# Substitutions in a minibinder against a Mycobacteroides AhpC/TSA domain protein

The surface covered by this 91-residue helical minibinder consisted mainly of strands and loops, with an isoleucine beside a run of three glycines and an acidic patch on a nearby helix. It belonged to an alkyl hydroperoxide reductase subunit C/thiol specific antioxidant (AhpC/TSA) domain-containing protein from Mycobacteroides. All structures were computed, and outcomes were judged from the modelled interfaces rather than measured.

Target sequence: MPWQLQFIAQSLDGGGFSGEDLWGKPAVLWFWEPSCAACKSQATIVRAAAAKHPGITFVGVGIKASATDLRAFIRNHPMEFTQVIDTSTNISSRFGITQSPAYAFITEGGVINTAKKPLSQHDLTKQVNKLNDA

Starting binder sequence: SEEAFERFLEEVRAARRLLIAFGGPEPAGPAARREASAGLSREERKRLINIAFRIIYLEAEELGISEEEAIRRMAEGYDEEIVRRYYERNQ

Here is the predicted structure of the unmutated complex.
Amino acid sequence: MPWQLQFIAQSLDGGGFSGEDLWGKPAVLWFWEPSCAACKSQATIVRAAAAKHPGITFVGVGIKASATDLRAFIRNHPMEFTQVIDTSTNISSRFGITQSPAYAFITEGGVINTAKKPLSQHDLTKQVNKLNDA
Amino acid sequence: SEEAFERFLEEVRAARRLLIAFGGPEPAGPAARREASAGLSREERKRLINIAFRIIYLEAEELGISEEEAIRRMAEGYDEEIVRRYYERNQ
Repeated sequence: MPWQLQFIAQSLDGGGFSGEDLWGKPAVLWFWEPSCAACKSQATIVRAAAAKHPGITFVGVGIKASATDLRAFIRNHPMEFTQVIDTSTNISSRFGITQSPAYAFITEGGVINTAKKPLSQHDLTKQVNKLNDA
Repeated sequence: SEEAFERFLEEVRAARRLLIAFGGPEPAGPAARREASAGLSREERKRLINIAFRIIYLEAEELGISEEEAIRRMAEGYDEEIVRRYYERNQ
């Protein structure tokens, strides 16, 4: 299990989340922040991708903002998958991510690739399909 | 059932060790992470992590402080009255 998955964080529902729960299945981490201009449209794209790929674990990672602000964003942009709080950038720093939107694509075997930019629906789908093939 | 509460406090202490080892912006080294996890199954770690964050959430609500501050307070020590209230509500 790669060290990048050896973290814990608070979920937006007030409970805990363990990165080790991502181990052994393909996963997509989506990094976002409330001040991010592109993140509103990216949220729509990620939501659609998560719905189309139930065999892949999607997790949203809200960075650099208070829990209050992160919850407000998700209230305005509801998602059907787990959201975790990364105010301190404990998670995002493990992936070399300093700005949002950004992505980490994690294979079942723990191979990690990142995209440090917004992705079109087509490009996100392409990356997600690679996880199913790996 | 003060004995049961004392057993629960031991779980809170175990959960704190996990929070310190895995939850900070500066990750603990591999030895510290192994030590915090020693003797705990994956399922036990998940349960303890959830307990820690539920108590953090309750403290933030009750004291009117940010969740970031409540996380810091849990990492430095826990508020026994908050812990006891969580325990009593979840019997």

In the starting model, binder residues Leu19, Phe22, Ile49 and Phe53 gathered around target Ile8. The binder's third helix lay across target Gly14, Gly15 and Gly16 and presented Arg42, Arg45 and Lys46 to the target's acidic pair, Glu20 and Asp21. Each variant was made from the running best, initially this design, and compared with it.

## Leu19 to Phe and Glu67 to Arg

As for Leu19 to Phe with Glu67 to Arg, the binder ended up with far worse predicted binding. Leu19 had rested against target Ile8, while Glu67 had touched target Ala67 and formed a salt bridge with Arg71. The variant could not be placed reliably on the target. Repulsion between the arginines or crowding at Ile8 may have been responsible.

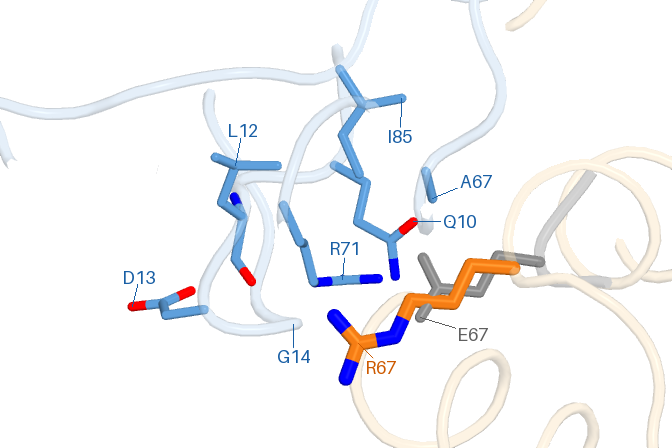
Glu67 to Arg, laid onto the earlier design's pose, with the old side chain gray, the new one orange and target residues, including Ala67 and Arg71, blue. The close-ups each come from a single predicted structure, whose polar contacts are dashed; the text goes by what most predictions agree on, which may be fewer bonds.

## Arg42 to Gln and Ile56 to Tyr

Arg42 to Gln with Ile56 to Tyr in the binder was expected to lower affinity sharply. Arg42 had formed salt bridges with target Glu20 and Asp21 and a hydrogen bond to the Glu20 backbone, whereas Ile56 had only grazed target Gln10. No dependable complex emerged. Neutral glutamine cannot form salt bridges, although the bulkier tyrosine may also have contributed.

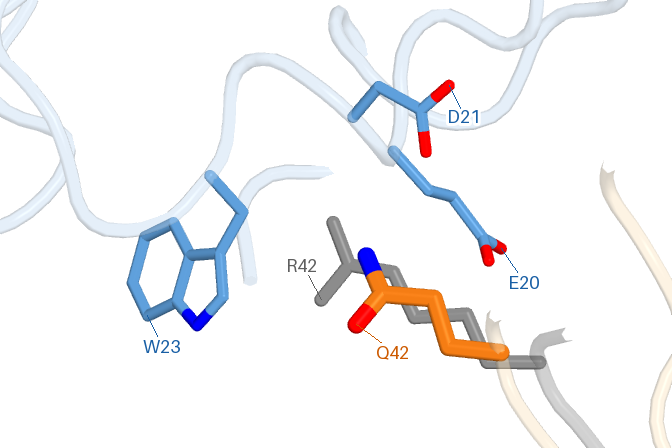
Arg42 to Gln, beside target Glu20, Asp21 and Trp23.

## Asn50 to Ser

When it came to Asn50 to Ser, predicted binding got worse. Asn50 had made a hydrogen bond to the backbone of target Gly16, and with serine the binder's position became uncertain. The shorter side chain plausibly could not reach that backbone.

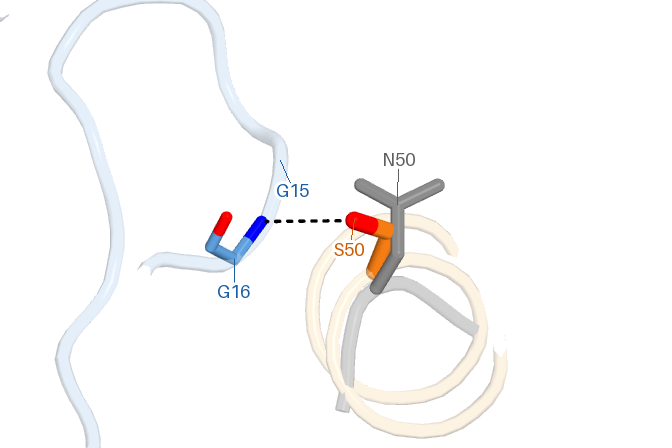
Asn50 to Ser, beside target Gly15 and Gly16.

## Asn50 to Gln

Asn50 to Gln, applied to this binder, yielded a design predicted to bind about as well as the running best. Glutamine kept the hydrogen bond to the backbone of target Gly16 and also packed against that residue, suggesting that a longer amide could do the same job. The starting design remained the running best.

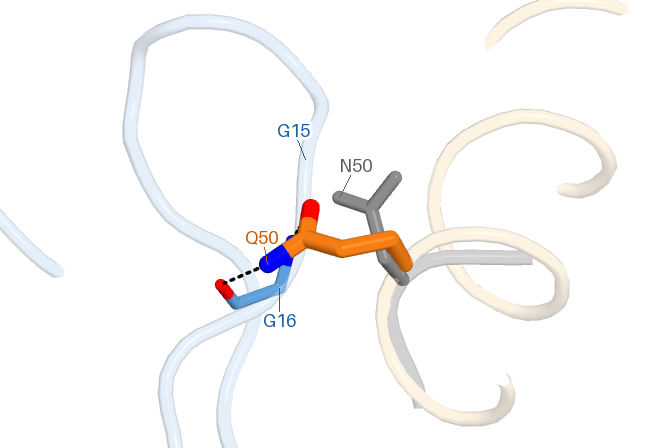
Asn50 to Gln, beside target Gly15 and Gly16.

## Phe53 to Tyr

Here Phe53 to Tyr raised predicted binding, and the substitution was carried forward. Both rings lay against target Ile8, Ala9, Gln10, Gly15 and Gly16. Glycines leave a strand's backbone open to a flat aromatic ring, and the added hydroxyl may have suited the partly polar surroundings, but no new contact accounted for the gain.

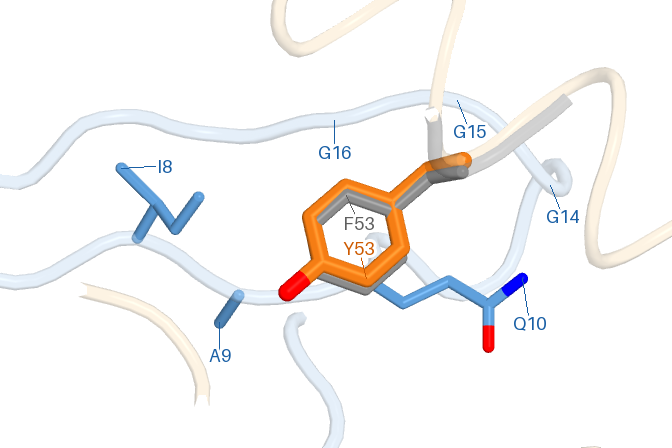
Phe53 to Tyr, with target Ile8 to Gln10 and Gly14 to Gly16.

## Glu26 to Lys, Tyr57 to Phe and Leu63 to Gln

For modelled binding, the combination of Glu26 to Lys, Tyr57 to Phe and Leu63 to Gln was beneficial, and all three were kept. Phe57 packed against target Gly14 and Arg71 as the tyrosine had, so those contacts did not need the hydroxyl. Binder positions 26 and 63 made no lasting target contact before or after, leaving the improvement unexplained.

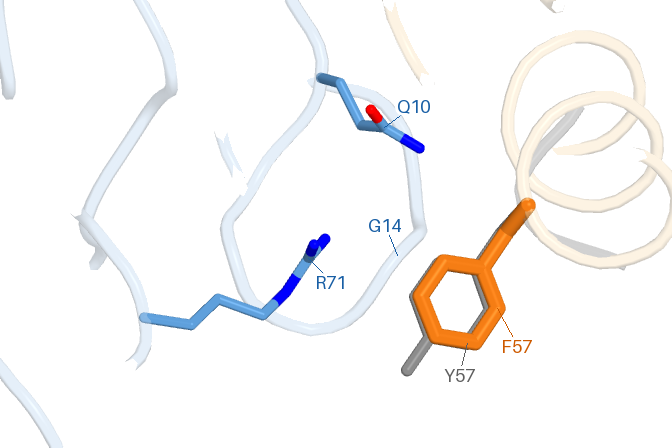
Tyr57 to Phe, with target Gln10, Gly14 and Arg71.

## Leu19 to Ile, Lys46 to Glu and Tyr53 to Ile

As for Leu19 to Ile, Lys46 to Glu and Tyr53 to Ile, the binder ended up binding far worse in the prediction. Leu19 had touched target Ile8, Lys46 had paired with target Asp21, and Tyr53 had covered the strands. The variant found no convincing placement. An acid facing Asp21 and the loss of the flat ring were both likely liabilities, though neither was tested alone.

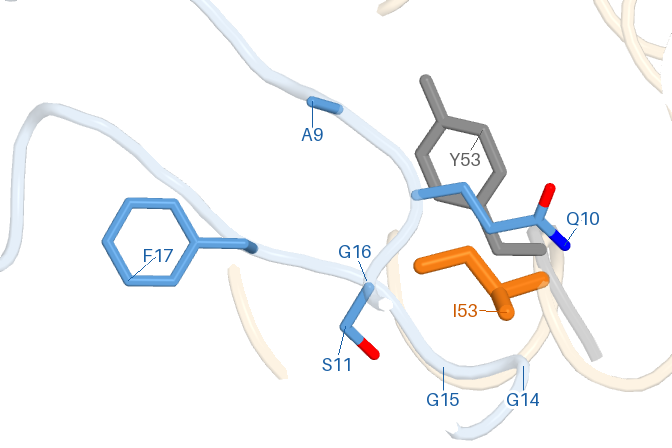
Tyr53 to Ile, laid onto the earlier design's pose, with target Ala9 to Ser11 and Gly14 to Phe17.

## Phe22 to Gly and Tyr53 to Trp

Phe22 to Gly with Tyr53 to Trp was expected to lower the binder's affinity greatly. Phe22 had packed against target Gln6, Phe7 and Ile8 and shared a backbone-to-backbone hydrogen bond with Ile8. The new complex was too uncertain to interpret. Glycine removed a whole side chain from that site, while tryptophan may have been too large for the place Tyr53 had filled on the strands.

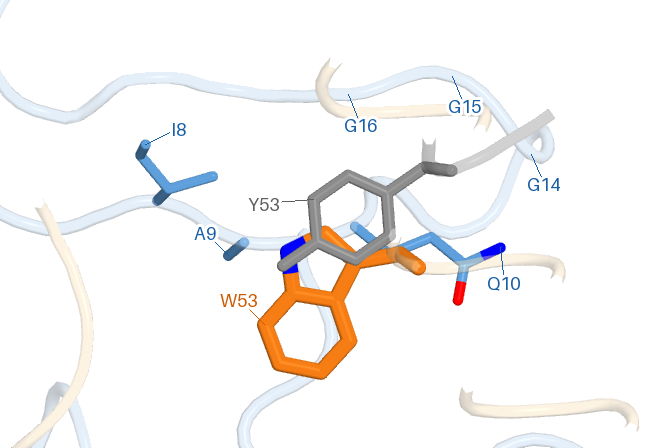
Tyr53 to Trp, with target Ile8 to Gln10 and Gly14 to Gly16.

## Asn50 to His

When it came to Asn50 to His, computed binding got worse. Histidine only brushed target Gly15 and Gly16, and the hydrogen bond to Gly16 was gone. Elsewhere, binder Arg54 lost a salt bridge with target Asp13, while binder Glu67 gained a hydrogen bond to target Gln10. The rigid ring probably could not position a hydrogen-bonding group as either amide had.

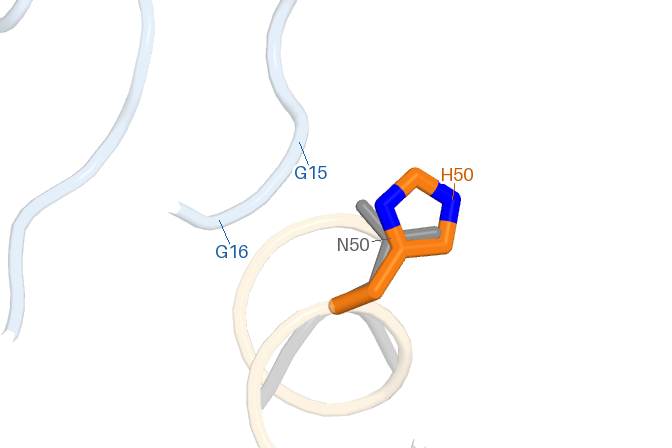
Asn50 to His, beside target Gly15 and Gly16.

## Asn50 to Glu and Tyr53 to Gln

Asn50 to Glu and Tyr53 to Gln, applied together, yielded a far looser predicted binder. No trustworthy arrangement replaced the one in which Asn50 had bonded to target Gly16 and Tyr53 had covered the strands. Charged glutamate has glutamine's reach but cannot donate a hydrogen bond, and glutamine lacks tyrosine's broad face. Either difference could have mattered.

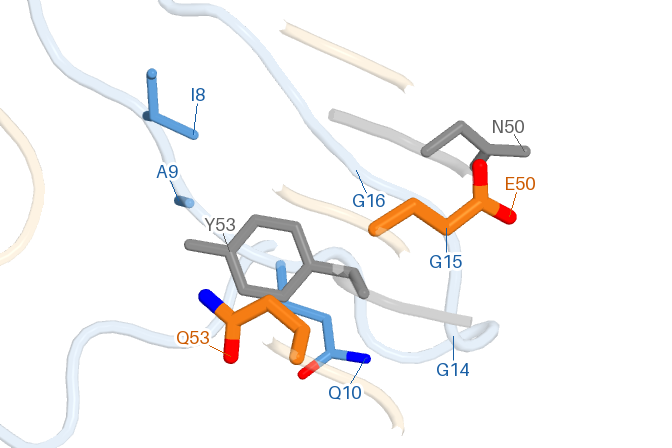
Tyr53 to Gln and Asn50 to Glu, with target Ile8 to Gln10 and Gly14 to Gly16.

## Gly23 to Leu and Ile49 to Val

Here Gly23 to Leu with Ile49 to Val lowered predicted binding. Val49 retained the contacts with target Ile8 and Gly16, and Leu23 packed against Ile8, which glycine had only skimmed. However, binder Leu19 lost its packing on Ile8, and two backbone hydrogen bonds disappeared, from binder Phe22 to Ile8 and from binder Gly24 to target Asn90. This suggested that leucine had displaced the loop, without excluding a cost from the smaller valine.

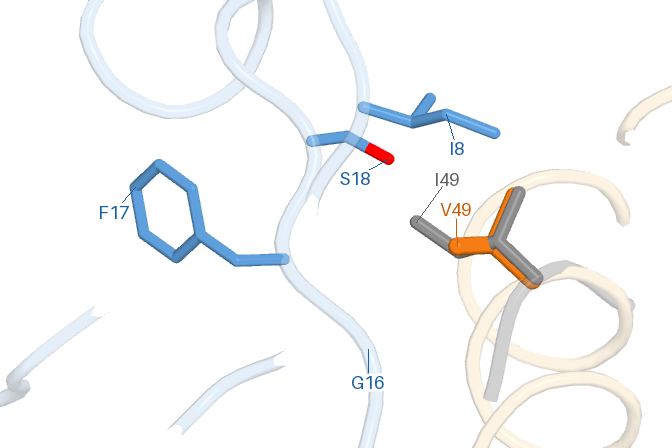
Ile49 to Val, with target Ile8, Gly16, Phe17 and Ser18.

## Ala52 to Leu and Ile71 to Gln

For predicted binding, Ala52 to Leu with Ile71 to Gln was beneficial, and the variant became the running best. Neither position held a steady contact with the target before or after, but the backbone of binder Tyr53 gained a hydrogen bond to target Gln10. The pair may have acted indirectly, by adjusting how the binder's helices sat.

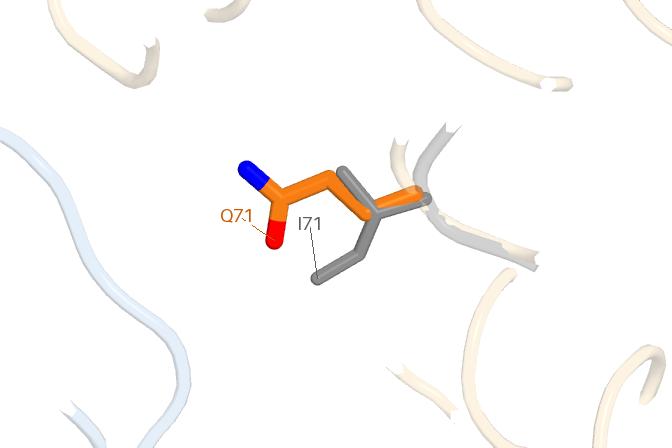
Ile71 to Gln, with no target residue close enough to be drawn.

## Leu18 to Ala and Phe22 to Gln

Leu18 to Ala with Phe22 to Gln in the binder was expected to lower affinity steeply. Leu18 had made only glancing contact with target Ile8, whereas Phe22 had covered target Gln6, Phe7 and Ile8. The variant had no well-defined position on the target. Losing the ring seemed the likelier cause, although alanine could also have weakened the binder's own packing.

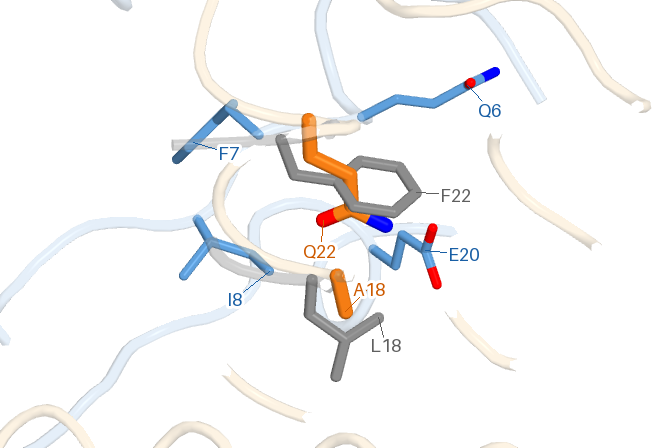
Phe22 to Gln and Leu18 to Ala, with target Gln6, Phe7, Ile8 and Glu20.

## Phe22 to Ile and Gly23 to Asn

When it came to Phe22 to Ile with Gly23 to Asn, modelled binding got worse. Ile22 still touched target Phe7 and Ile8 but lost Gln6 and the backbone hydrogen bond. Asn23 packed against Ile8 and made its own bond to that backbone, while binder Glu67 and Glu68 lost contacts with target Ala67. The new loop contacts apparently did not make up for these losses.

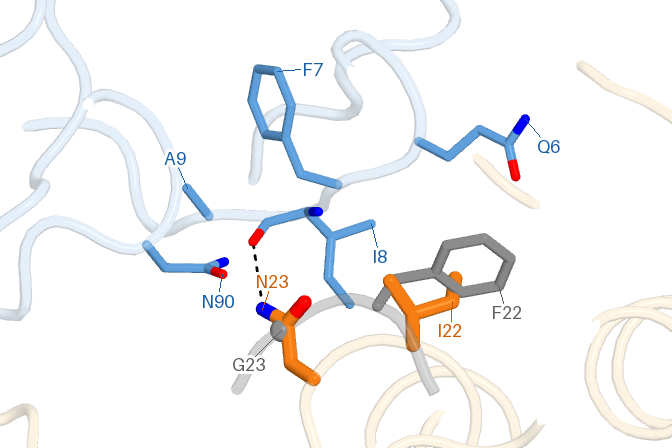
Phe22 to Ile and Gly23 to Asn, with target Gln6 to Ala9 and Asn90.

## Glu11 to Asp and Ala31 to Glu

Glu11 to Asp and Ala31 to Glu, applied to this binder, yielded a tighter predicted binder, and both were carried forward. These positions, in the first and second helices, had no persistent target contact in either design, so the contacts offered no explanation.

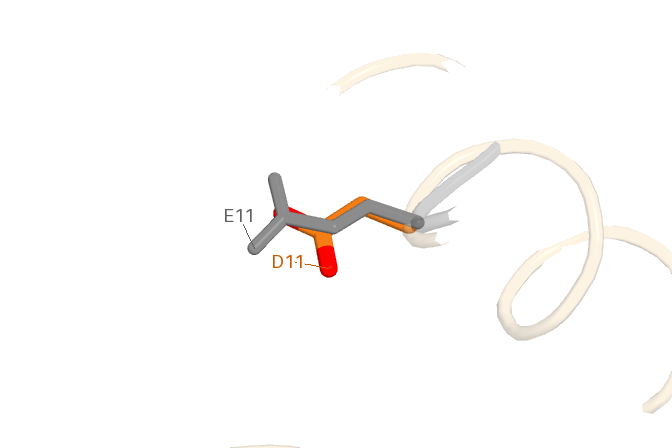
Glu11 to Asp, with no target residue near enough to be shown.

## Glu59 to Gln

Here Glu59 to Gln kept predicted binding about steady, and the running best was unchanged. Neither side chain at this third-helix position engaged the target consistently, which may be why removing the charge mattered little.

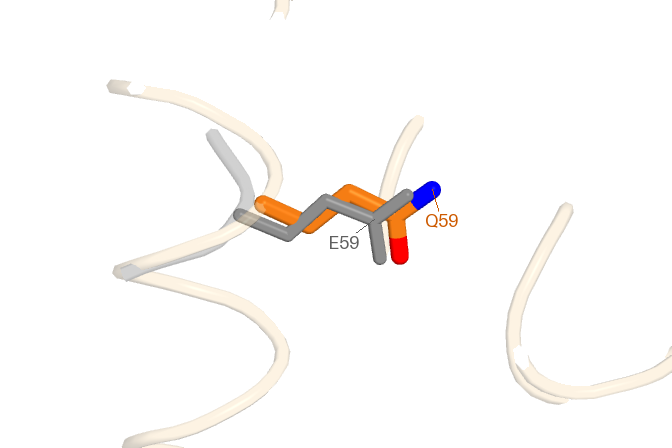
Glu59 to Gln, with no target residue close enough to appear.

## The resulting design and the target's preferences

The best design overall was the variant that added Glu11 to Asp and Ala31 to Glu. It also carried Glu26 to Lys, Ala52 to Leu, Phe53 to Tyr, Tyr57 to Phe, Leu63 to Gln and Ile71 to Gln. Its interface was modelled with confidence, and its predicted binding was far better than that of the starting design.

Final binder sequence: SEEAFERFLEDVRAARRLLIAFGGPKPAGPEARREASAGLSREERKRLINILYRIIFLEAEEQGISEEEAQRRMAEGYDEEIVRRYYERNQ

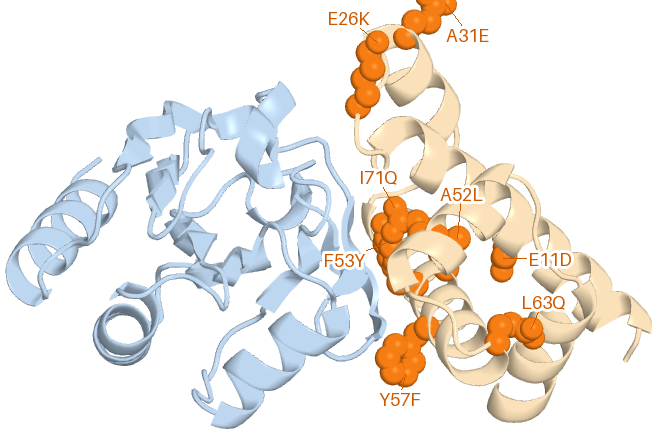
The whole final complex, with the target pale blue, the binder pale orange and side chains that differ from the start as orange spheres.

The predictions favored a binder with flat rings on the target's strands: phenylalanine at binder position 22 against target Gln6 to Ile8, and tyrosine at 53 across Ile8 to Gln10, Gly15 and Gly16. Binder Ile49 and Phe57 extended that packing. At position 50 they favored an amide, asparagine or glutamine, bonded to the backbone of target Gly16.

Around this centre, the favored designs kept complementary charges: binder Arg42, Arg45 and Lys46 by target Glu20 and Asp21, binder Arg54 by target Asp13, and binder Glu67 by target Arg71. Some gains also came from positions outside the interface.

The predictions disfavored serine and histidine at position 50. They also went against replacing Phe22 or Gly23, placing isoleucine, glutamine or tryptophan at 53, and removing or reversing the charges at 42, 46 or 67, although each of those was tested only alongside other substitutions.